Shaping a minibinder against a Paenibacillus ABM domain

A methionine on a strand, offering both a flexible nonpolar side chain and a backbone open to hydrogen bonds, marked the binding site on the ABM domain-containing protein from an unclassified Paenibacillus. Every structure and binding effect described here was predicted by computer, not measured.

The target sequence: MMEQMTDMKSQENEVLELVMFRLKADTDPKQFIAAAGILEQLLANQIPGFVRRSLLCTEDGTSWTDLISWKDMQSAVSALKQLPATVEFKNFASMIDPQDMVMRHLIPAQKWGTES

The starting binder, 93 residues long: NDDDEDEDDLAVLLIIILIRTELLLERQGVSSDTFDRLFRPPGVTLLRIAGQDVDEIIERARKAAERNDVDDDVVDIKVRILREIERELEEED

Predicted starting complex, target first:
């Protein structure tokens, strides 16, 4: 009984934070990516429950997505409370057009593809 | 009065983030009364960032909230709390 303690259920608490946006006019994408990288160091080193992050954009570079995987919803919520006070987050977020920003927190309903 | 457009943009973004945080906490079973207490400290920070532009920032936040599936009723509640904090800060002066 003890030996069958598989991790099959460990991924069911995963929360995906999807943030879709455009950058402010005249924003240099290289500066934006650099600010995102500084924020990444904070996330990876100091924010509990952070799992992974992908910063994505369309081929024409006009529409961006920051996709963040969290261990659970409590971790995602805790991060949303902490980050706005940090310089790293403020510098990153100041380049985003708030009128076009959409934020969602998603629970994996079903996954295909096995990670083995 | 500072017309810094970047500070106003940040305030709008922060309002949306705070509203999303409340919706997530409600799904965790946290009551709205508890969230109202948690919202007051960041509400004070937001009002100081917004300065004299609060009305404009709230209107922009309403438009952004529609894209984030936030009902106007939820926004109205947060606006009321912000106005209460604003009044309390003025009375302290």
């Amino acid at each position: 009984m003890m030996e069958q303690m598989t991790d099959m259920k460990s991924q069911e608490n995963e929360v995906l934070e999807l943030v879709m946006f455009r950058l402010k006019a005249d924003t240099d994408p290289k500066q934006f990516i650099a600010a995102a990288g500084i924020l990444e160091q904070l996330l990876a080193n100091q924010i509990p429950g952070f799992v992974r992050r992908s910063l994505l954009c369309t081929e024409d570079g006009t529409s961006w997505t920051d996709l963040i995987s969290w261990k659970d919803m409590q971790s995602a919520v805790s991060a949303l409370k902490q980050l706005p006070a940090t310089v790293e987050f403020k510098n990153f977020a100041s380049m985003i057009d708030p009128q076009d920003m959409v934020m969602r927190h998603l629970i994996p309903a079903q996954k295909w593809g096995t990670e083995s | 009065n500072d017309d810094d457009e970047d500070e106003d943009d940040l305030a709008v973004l922060l309002i949306i983030i705070l509203i999303r945080t409340e919706l997530l906490l409600e799904r965790q079973g946290v009551s709205s009364d508890t969230f109202d207490r948690l919202f007051r400290p960041p509400g004070v920070t937001l009002l100081r960032i917004a300065g004299q532009d609060v009305d404009e920032i709230i209107e922009r936040a309403r438009k952004a909230a529609e894209r984030n599936d936030v009902d106007d009723d939820v926004v109205d509640i947060k606006v009321r709390i912000l106005r209460e904090i604003e009044r309390e800060l003025e009375e302290e002066d």

That methionine was target Met103. The binder's first helix ran past it, from the target's loop residues Lys24 and Pro98 to its helical residues Met73 and Val77, while the third helix lay beside the target backbone from Gln99 to Met103. A script chose the changes, all in the binder. Each variant was built on and compared with the working design, the best one so far.

The first variant changed leucine 13 to tyrosine and lysine 63 to tyrosine. Leu13, on the first helix, had nestled against target Ala93, Pro98 and Met101, while Lys63, on the third, had grazed target Gln99. The pair seemed to leave predicted affinity lower. No reliable pose emerged, but an aromatic ring may have fitted poorly in the leucine's place.

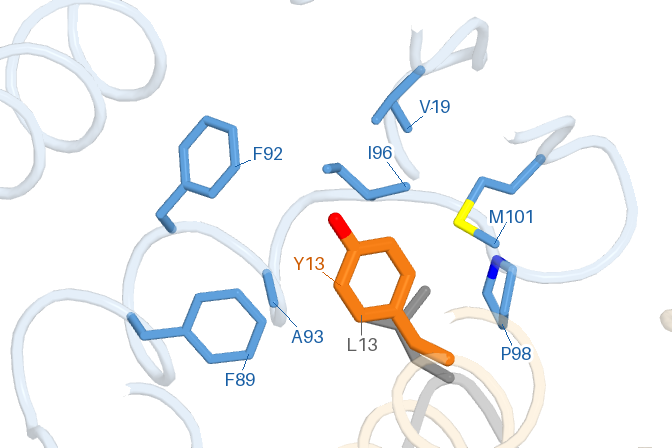
Leucine 13 to tyrosine, with the old side chain gray, the new one orange, and target residues including Ala93, Pro98 and Met101 blue. Throughout, dashed lines are the polar contacts of just the one model drawn; some don't hold up in repeat predictions, and the text doesn't count them.

At the same positions came leucine 13 to aspartate and lysine 63 to aspartate. These rendered the binder less potent in the prediction. Its placement was uncertain, though burying a charge among nonpolar groups is generally costly.

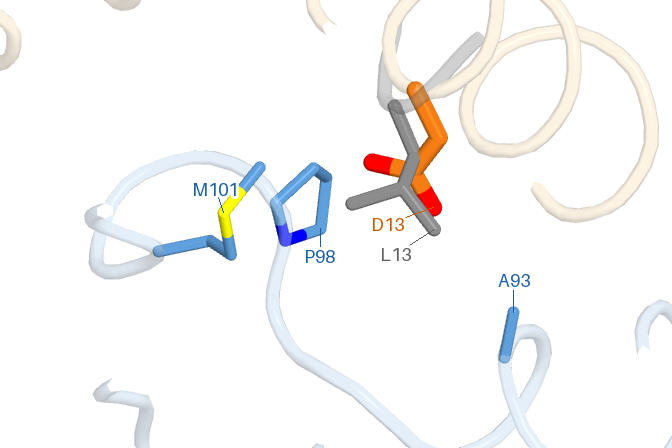
Leucine 13 to aspartate, laid onto the earlier design's pose, with target Ala93, Pro98 and Met101.

Next, in the first helix, came valine 12 to alanine and arginine 20 to leucine. Val12 had rested on target Pro98, and Arg20 on target Met103, near the target's likewise positive Arg104. This binder was predicted to engage less tightly than the working design. It had no dependable pose, and any relief of charge repulsion was apparently outweighed.

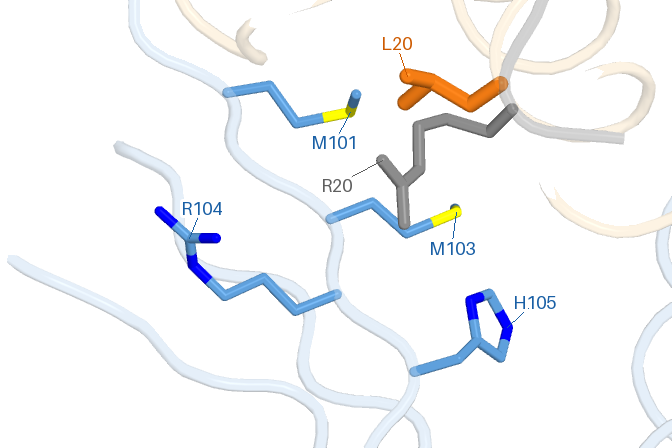
Arginine 20 to leucine, with target Met101, Met103, Arg104 and His105.

Valine 12 to glutamine, facing target Pro98, was paired with arginine 67 to lysine. Arg67, on the third helix, had hydrogen-bonded to the backbone of target Gln99. Together they were a setback for modelled binding. The new contacts were unresolved, but lysine may have lacked arginine's reach, or glutamine may have suited the proline poorly.

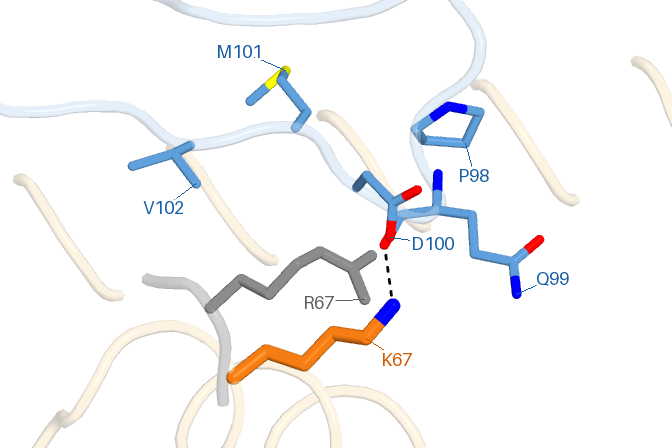
Arginine 67 to lysine, with target residues Pro98 through Val102.

Another variant changed isoleucine 17 to methionine and proline 42 to methionine. Ile17, on the first helix, had touched target Leu80 and Phe89, while Pro42, on the second, had no consistent target partner. Predicted affinity appeared higher, and this became the working design. Met17 kept target Leu80 and traded Phe89 for Met103, while Met42 made no steady contact. The unbranched side chain at 17 may have fitted better, or removing proline may have steadied the second helix.

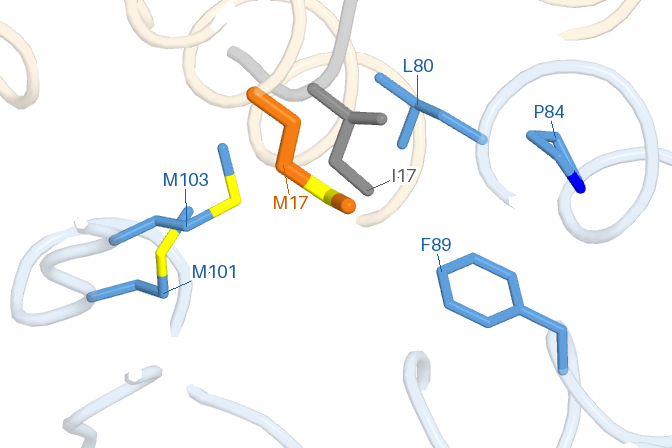
Isoleucine 17 to methionine, with target Leu80, Phe89 and Met103.

Leucine 13 to alanine and threonine 21 to tryptophan followed. Leu13 had sat among target Ala93, Pro98 and Met101, and Thr21 had only brushed target Val77, Leu80 and Met103. The changes rendered the binder far less potent in the model. Without a trustworthy pose, a cavity at 13 and crowding at 21 were both plausible causes.

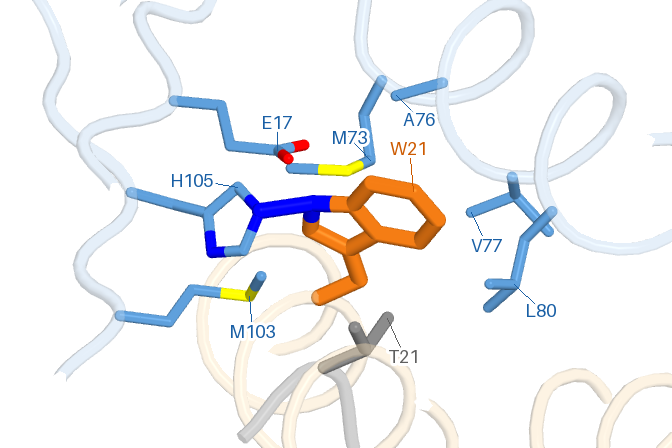
Threonine 21 to tryptophan, with target Met73, Val77, Leu80, Met103 and His105.

Arginine 20 to leucine was then combined with proline 41 to glutamate. In the working design, Arg20 both leaned on target Met103 and hydrogen-bonded to its backbone, while Pro41, on the second helix, had no regular contact. The variant was expected to engage less tightly. Leu20 still touched target Met103, and Glu41 formed a salt bridge with target Lys81. That bridge perhaps could not repay the lost hydrogen bond, which a leucine side chain cannot make.

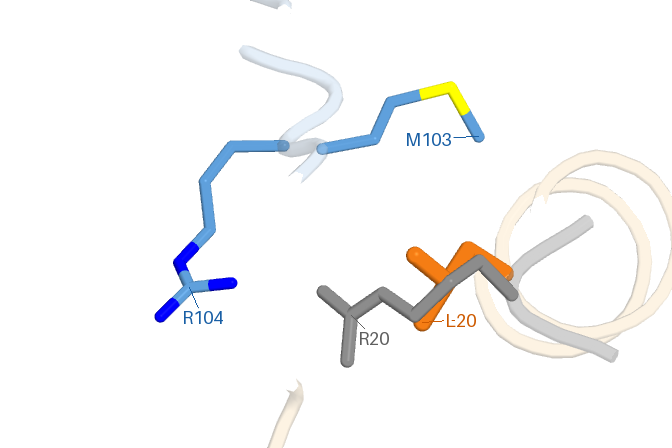
Arginine 20 to leucine, with target Met103 and Arg104.

The next variant changed aspartate 9 to phenylalanine, threonine 45 to arginine and alanine 64 to histidine, one in each helix. Asp9 had touched target Pro98 and formed a salt bridge with target Lys24, Thr45 had no steady partner, and Ala64 had skimmed target Pro98 and Gln99. The set was a large setback for predicted binding. No pose was convincing, but phenylalanine cannot form a salt bridge, which may have contributed.

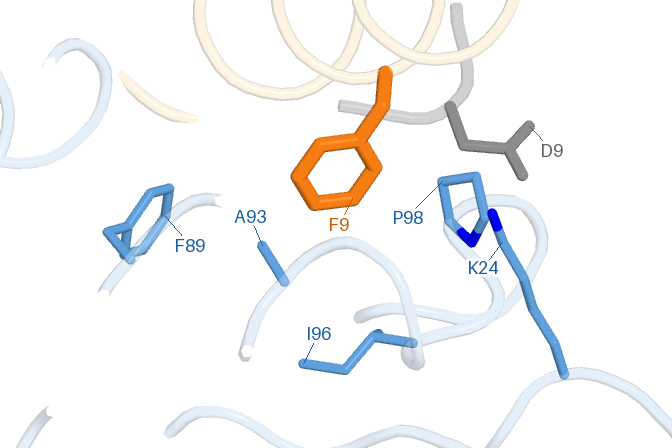
Aspartate 9 to phenylalanine, with target Lys24, Ala93, Ile96 and Pro98.

Leucine 14 to phenylalanine came with asparagine 68 to isoleucine. Leu14 had met target Pro84, while Asn68, on the third helix, had touched target Val102 and hydrogen-bonded to the backbone of target Met101 and Met103. These seemed to leave computed affinity far lower. The complex was poorly defined, though losing the asparagine's amide or adding bulk at 14 could have been responsible.

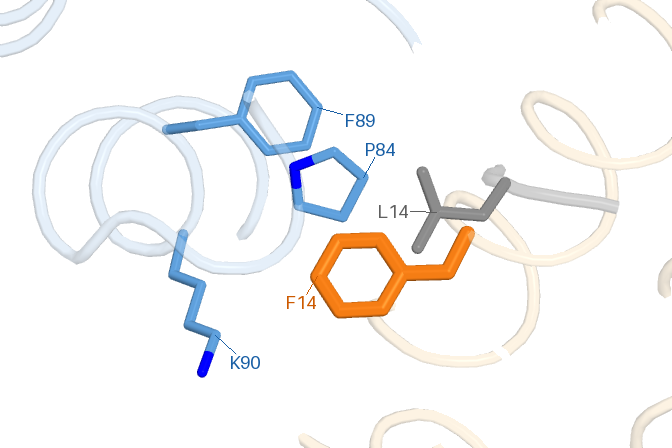
Leucine 14 to phenylalanine, with target Pro84, Phe89 and Lys90.

Then came aspartate 6 to serine, alanine 64 to methionine and arginine 67 to lysine. Asp6 had paired with target Lys24, and Ala64 had grazed target Pro98 and Gln99. Arg67 had bonded to the target's Gln99 backbone and formed a salt bridge with its Asp100. The changes made the binder far less potent by prediction. No clear pose resulted, but weakened polar anchors on the target's loops offered one explanation.

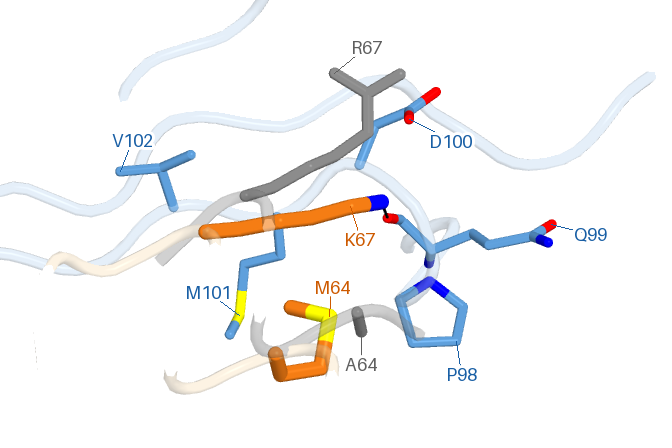
Arginine 67 to lysine and alanine 64 to methionine, with target residues Pro98 through Val102.

Isoleucine 16 to valine, arginine 20 to lysine and phenylalanine 39 to methionine were made together. Ile16 had covered target Met101, Arg20 had held target Met103, and Phe39, on the second helix, had no lasting target contact. This binder was modelled as engaging far less tightly than the working design. It could not be placed reliably, but even these conservative swaps may have cost reach or disturbed the binder's own packing.

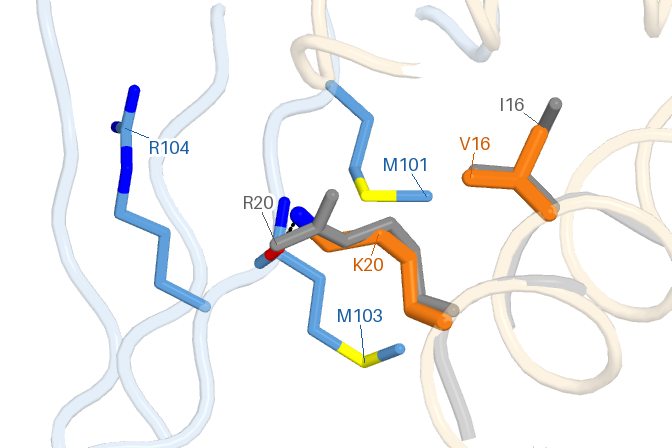
Arginine 20 to lysine and isoleucine 16 to valine, with target Met101, Met103 and Arg104.

Arginine 20 to leucine, opposite target Met103, was next joined by arginine 60 to phenylalanine, at a third-helix position that had lightly touched target Pro98. The pair was a large setback for computed binding. There was no firm pose to inspect, although losing Arg20's hydrogen bond was again a possible cause.

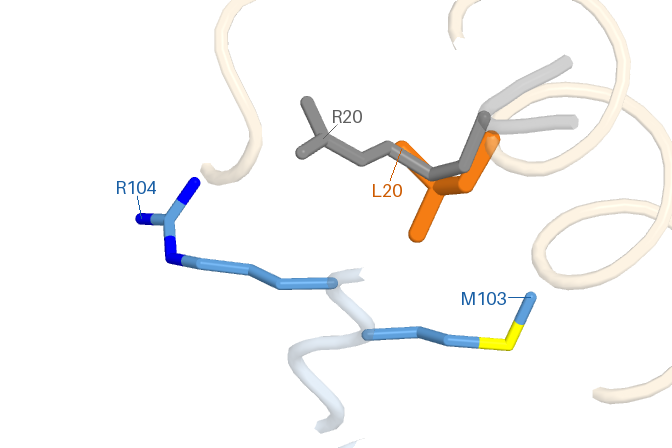
Arginine 20 to leucine, beside target Met103 and Arg104.

Another first-helix variant changed leucine 18 to isoleucine and leucine 24 to tyrosine. Leu18 had no consistent contact, whereas Leu24 had lain against target Met73 and His105. The pair appeared to leave predicted affinity higher, and both were carried forward. Tyr24 kept the same partners and Ile18 brushed target Leu80, while binder Thr21 gained target His105 and binder Leu25 gained target Met73. The broad ring may have suited the methionine and histidine, though its effect was not isolated.

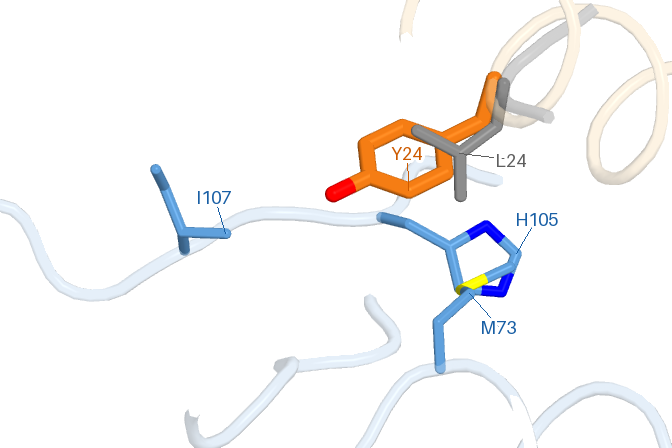
Leucine 24 to tyrosine, with target Met73, His105 and Ile107.

Leucine 14 to isoleucine, glutamate 22 to methionine and arginine 60 to leucine followed. Leu14 had contacted target Pro84 and Phe89, Glu22 had no steady partner, and Arg60 had grazed target Pro98. These rendered the binder more potent in the prediction and entered the working design. Ile14 kept both partners, while Met22 and Leu60 had none. Binder Met17, Pro41 and Thr45 gained target Phe89, Lys81 and Pro84, respectively. Meanwhile binder Thr21 left target His105, Arg67 lost its salt bridge to target Asp100, and Asn68 lost its bond to target Met101. A closer seating against the target's helices may have outweighed those losses, with no single change clearly responsible.

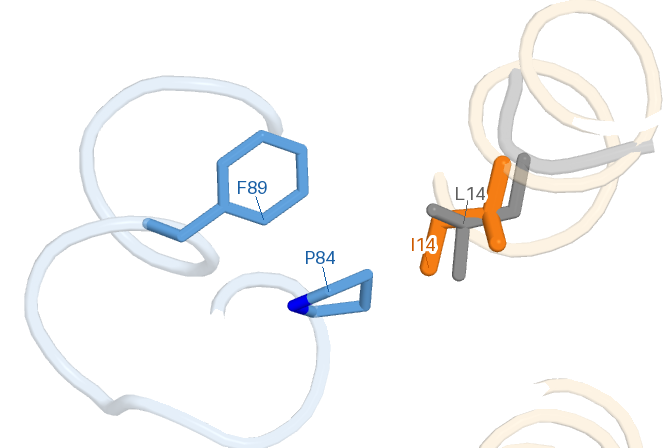
Leucine 14 to isoleucine, with target Pro84 and Phe89.

Aspartate 8 to arginine and glycine 43 to valine altered first- and second-helix positions without regular target contact. The variant was predicted to engage less tightly than the working design. Neither new residue found a partner. Elsewhere, binder Leu13, Ile18 and Thr21 gained contacts while Val12, Leu38 and Pro41 lost some, a mixed exchange that did not explain the result.

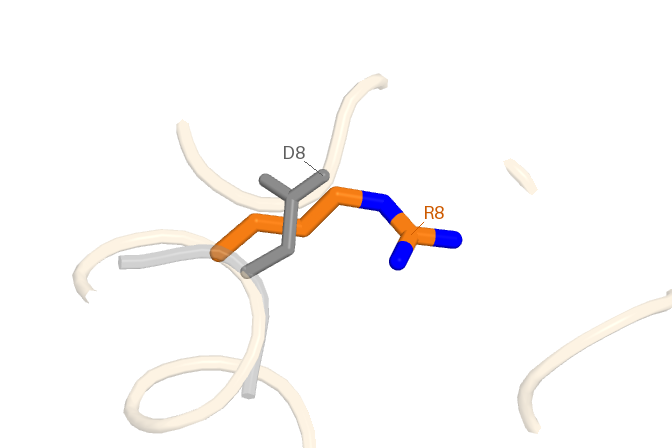
Aspartate 8 to arginine, with no target residue near enough to be drawn.

Valine 12 to asparagine came with isoleucine 58 to valine. Val12 had rested on target Pro98, and Ile58, on the third helix, had no steady contact. The pair was a large setback for expected binding. Asn12 still met the proline and Val58 stayed uninvolved. Despite some packing gains, binder Arg20 lost its bond to target Met103, and binder Thr21 and Leu25 lost target Leu80 and Val77, respectively. A polar group against the proline, or altered internal packing, may have shifted the first helix.

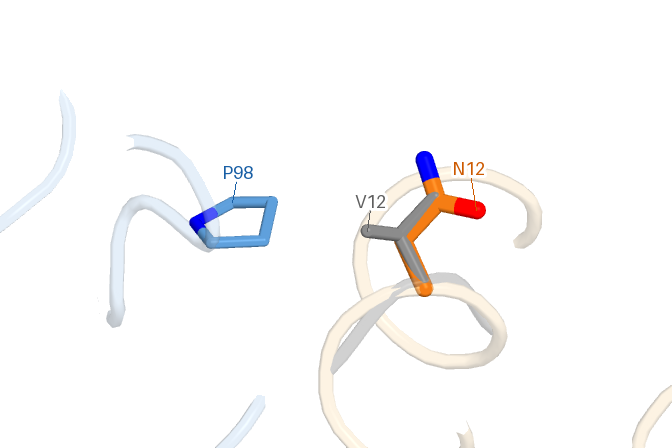
Valine 12 to asparagine, with target Pro98.

A further variant changed aspartate 6 to alanine, arginine 20 to leucine and threonine 21 to leucine. The old residues had engaged target Lys24, Met103 and Leu80, respectively. Predicted affinity appeared far lower. Leu21 spread across target Met73, Val77, Leu80 and His105, but Ala6 scarcely reached target Lys24, and Leu20 touched target Met103 without a hydrogen bond. Binder Leu38, Pro41 and Met42 also lost contacts. The added packing probably could not compensate for the missing polar anchors and second-helix support.

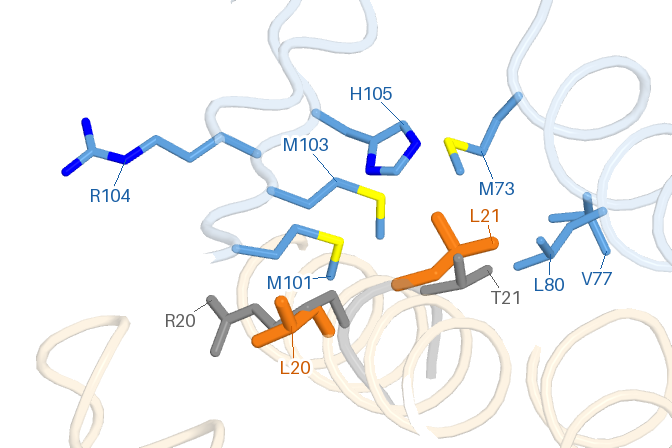
Threonine 21 to leucine and arginine 20 to leucine, with target Met73, Val77, Leu80, Met103 and His105.

The best design overall carried Ile14, Met17, Ile18, Met22, Tyr24, Met42 and Leu60. It had a confidently modelled interface and was predicted to bind far better than the starting binder.

Its sequence: NDDDEDEDDLAVLIIIMIIRTMLYLERQGVSSDTFDRLFRPMGVTLLRIAGQDVDEIIELARKAAERNDVDDDVVDIKVRILREIERELEEED

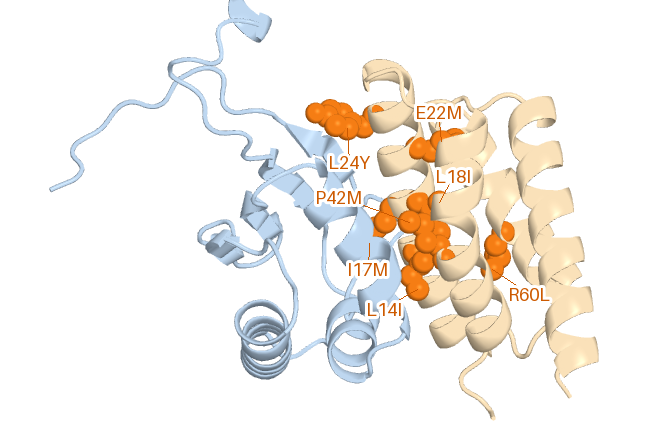
The whole final complex, with the target pale blue, the binder pale orange, and side chains that differ from the start as orange spheres.

The predictions favored a largely nonpolar face on the binder's first helix. This placed Val12 on target Pro98, Leu13 among target Ala93, Ile96 and Met101, Ile14 on target Pro84 and Phe89, and Ile16 on target Met101. Flexible Met17 spanned target Leu80, Phe89 and Met103, and aromatic Tyr24 covered target Met73 and His105. Binder Leu38, Pro41, Met42 and Thr45 added support along the target's helices.

They also favored polar anchors around that face: acidic binder residues at 6 and 9 for target Lys24, arginine at 20 for the target's Met103 backbone, and arginine at 67 for its Pro98, Gln99 and Met101 backbone. Because changes always came in groups, each preference remained an inference. Within that limit, the predictions argued against replacing those anchors, even arginine with lysine, against small or polar residues at binder positions 12 and 13, and against bulkier ones at 13, 14 and 21.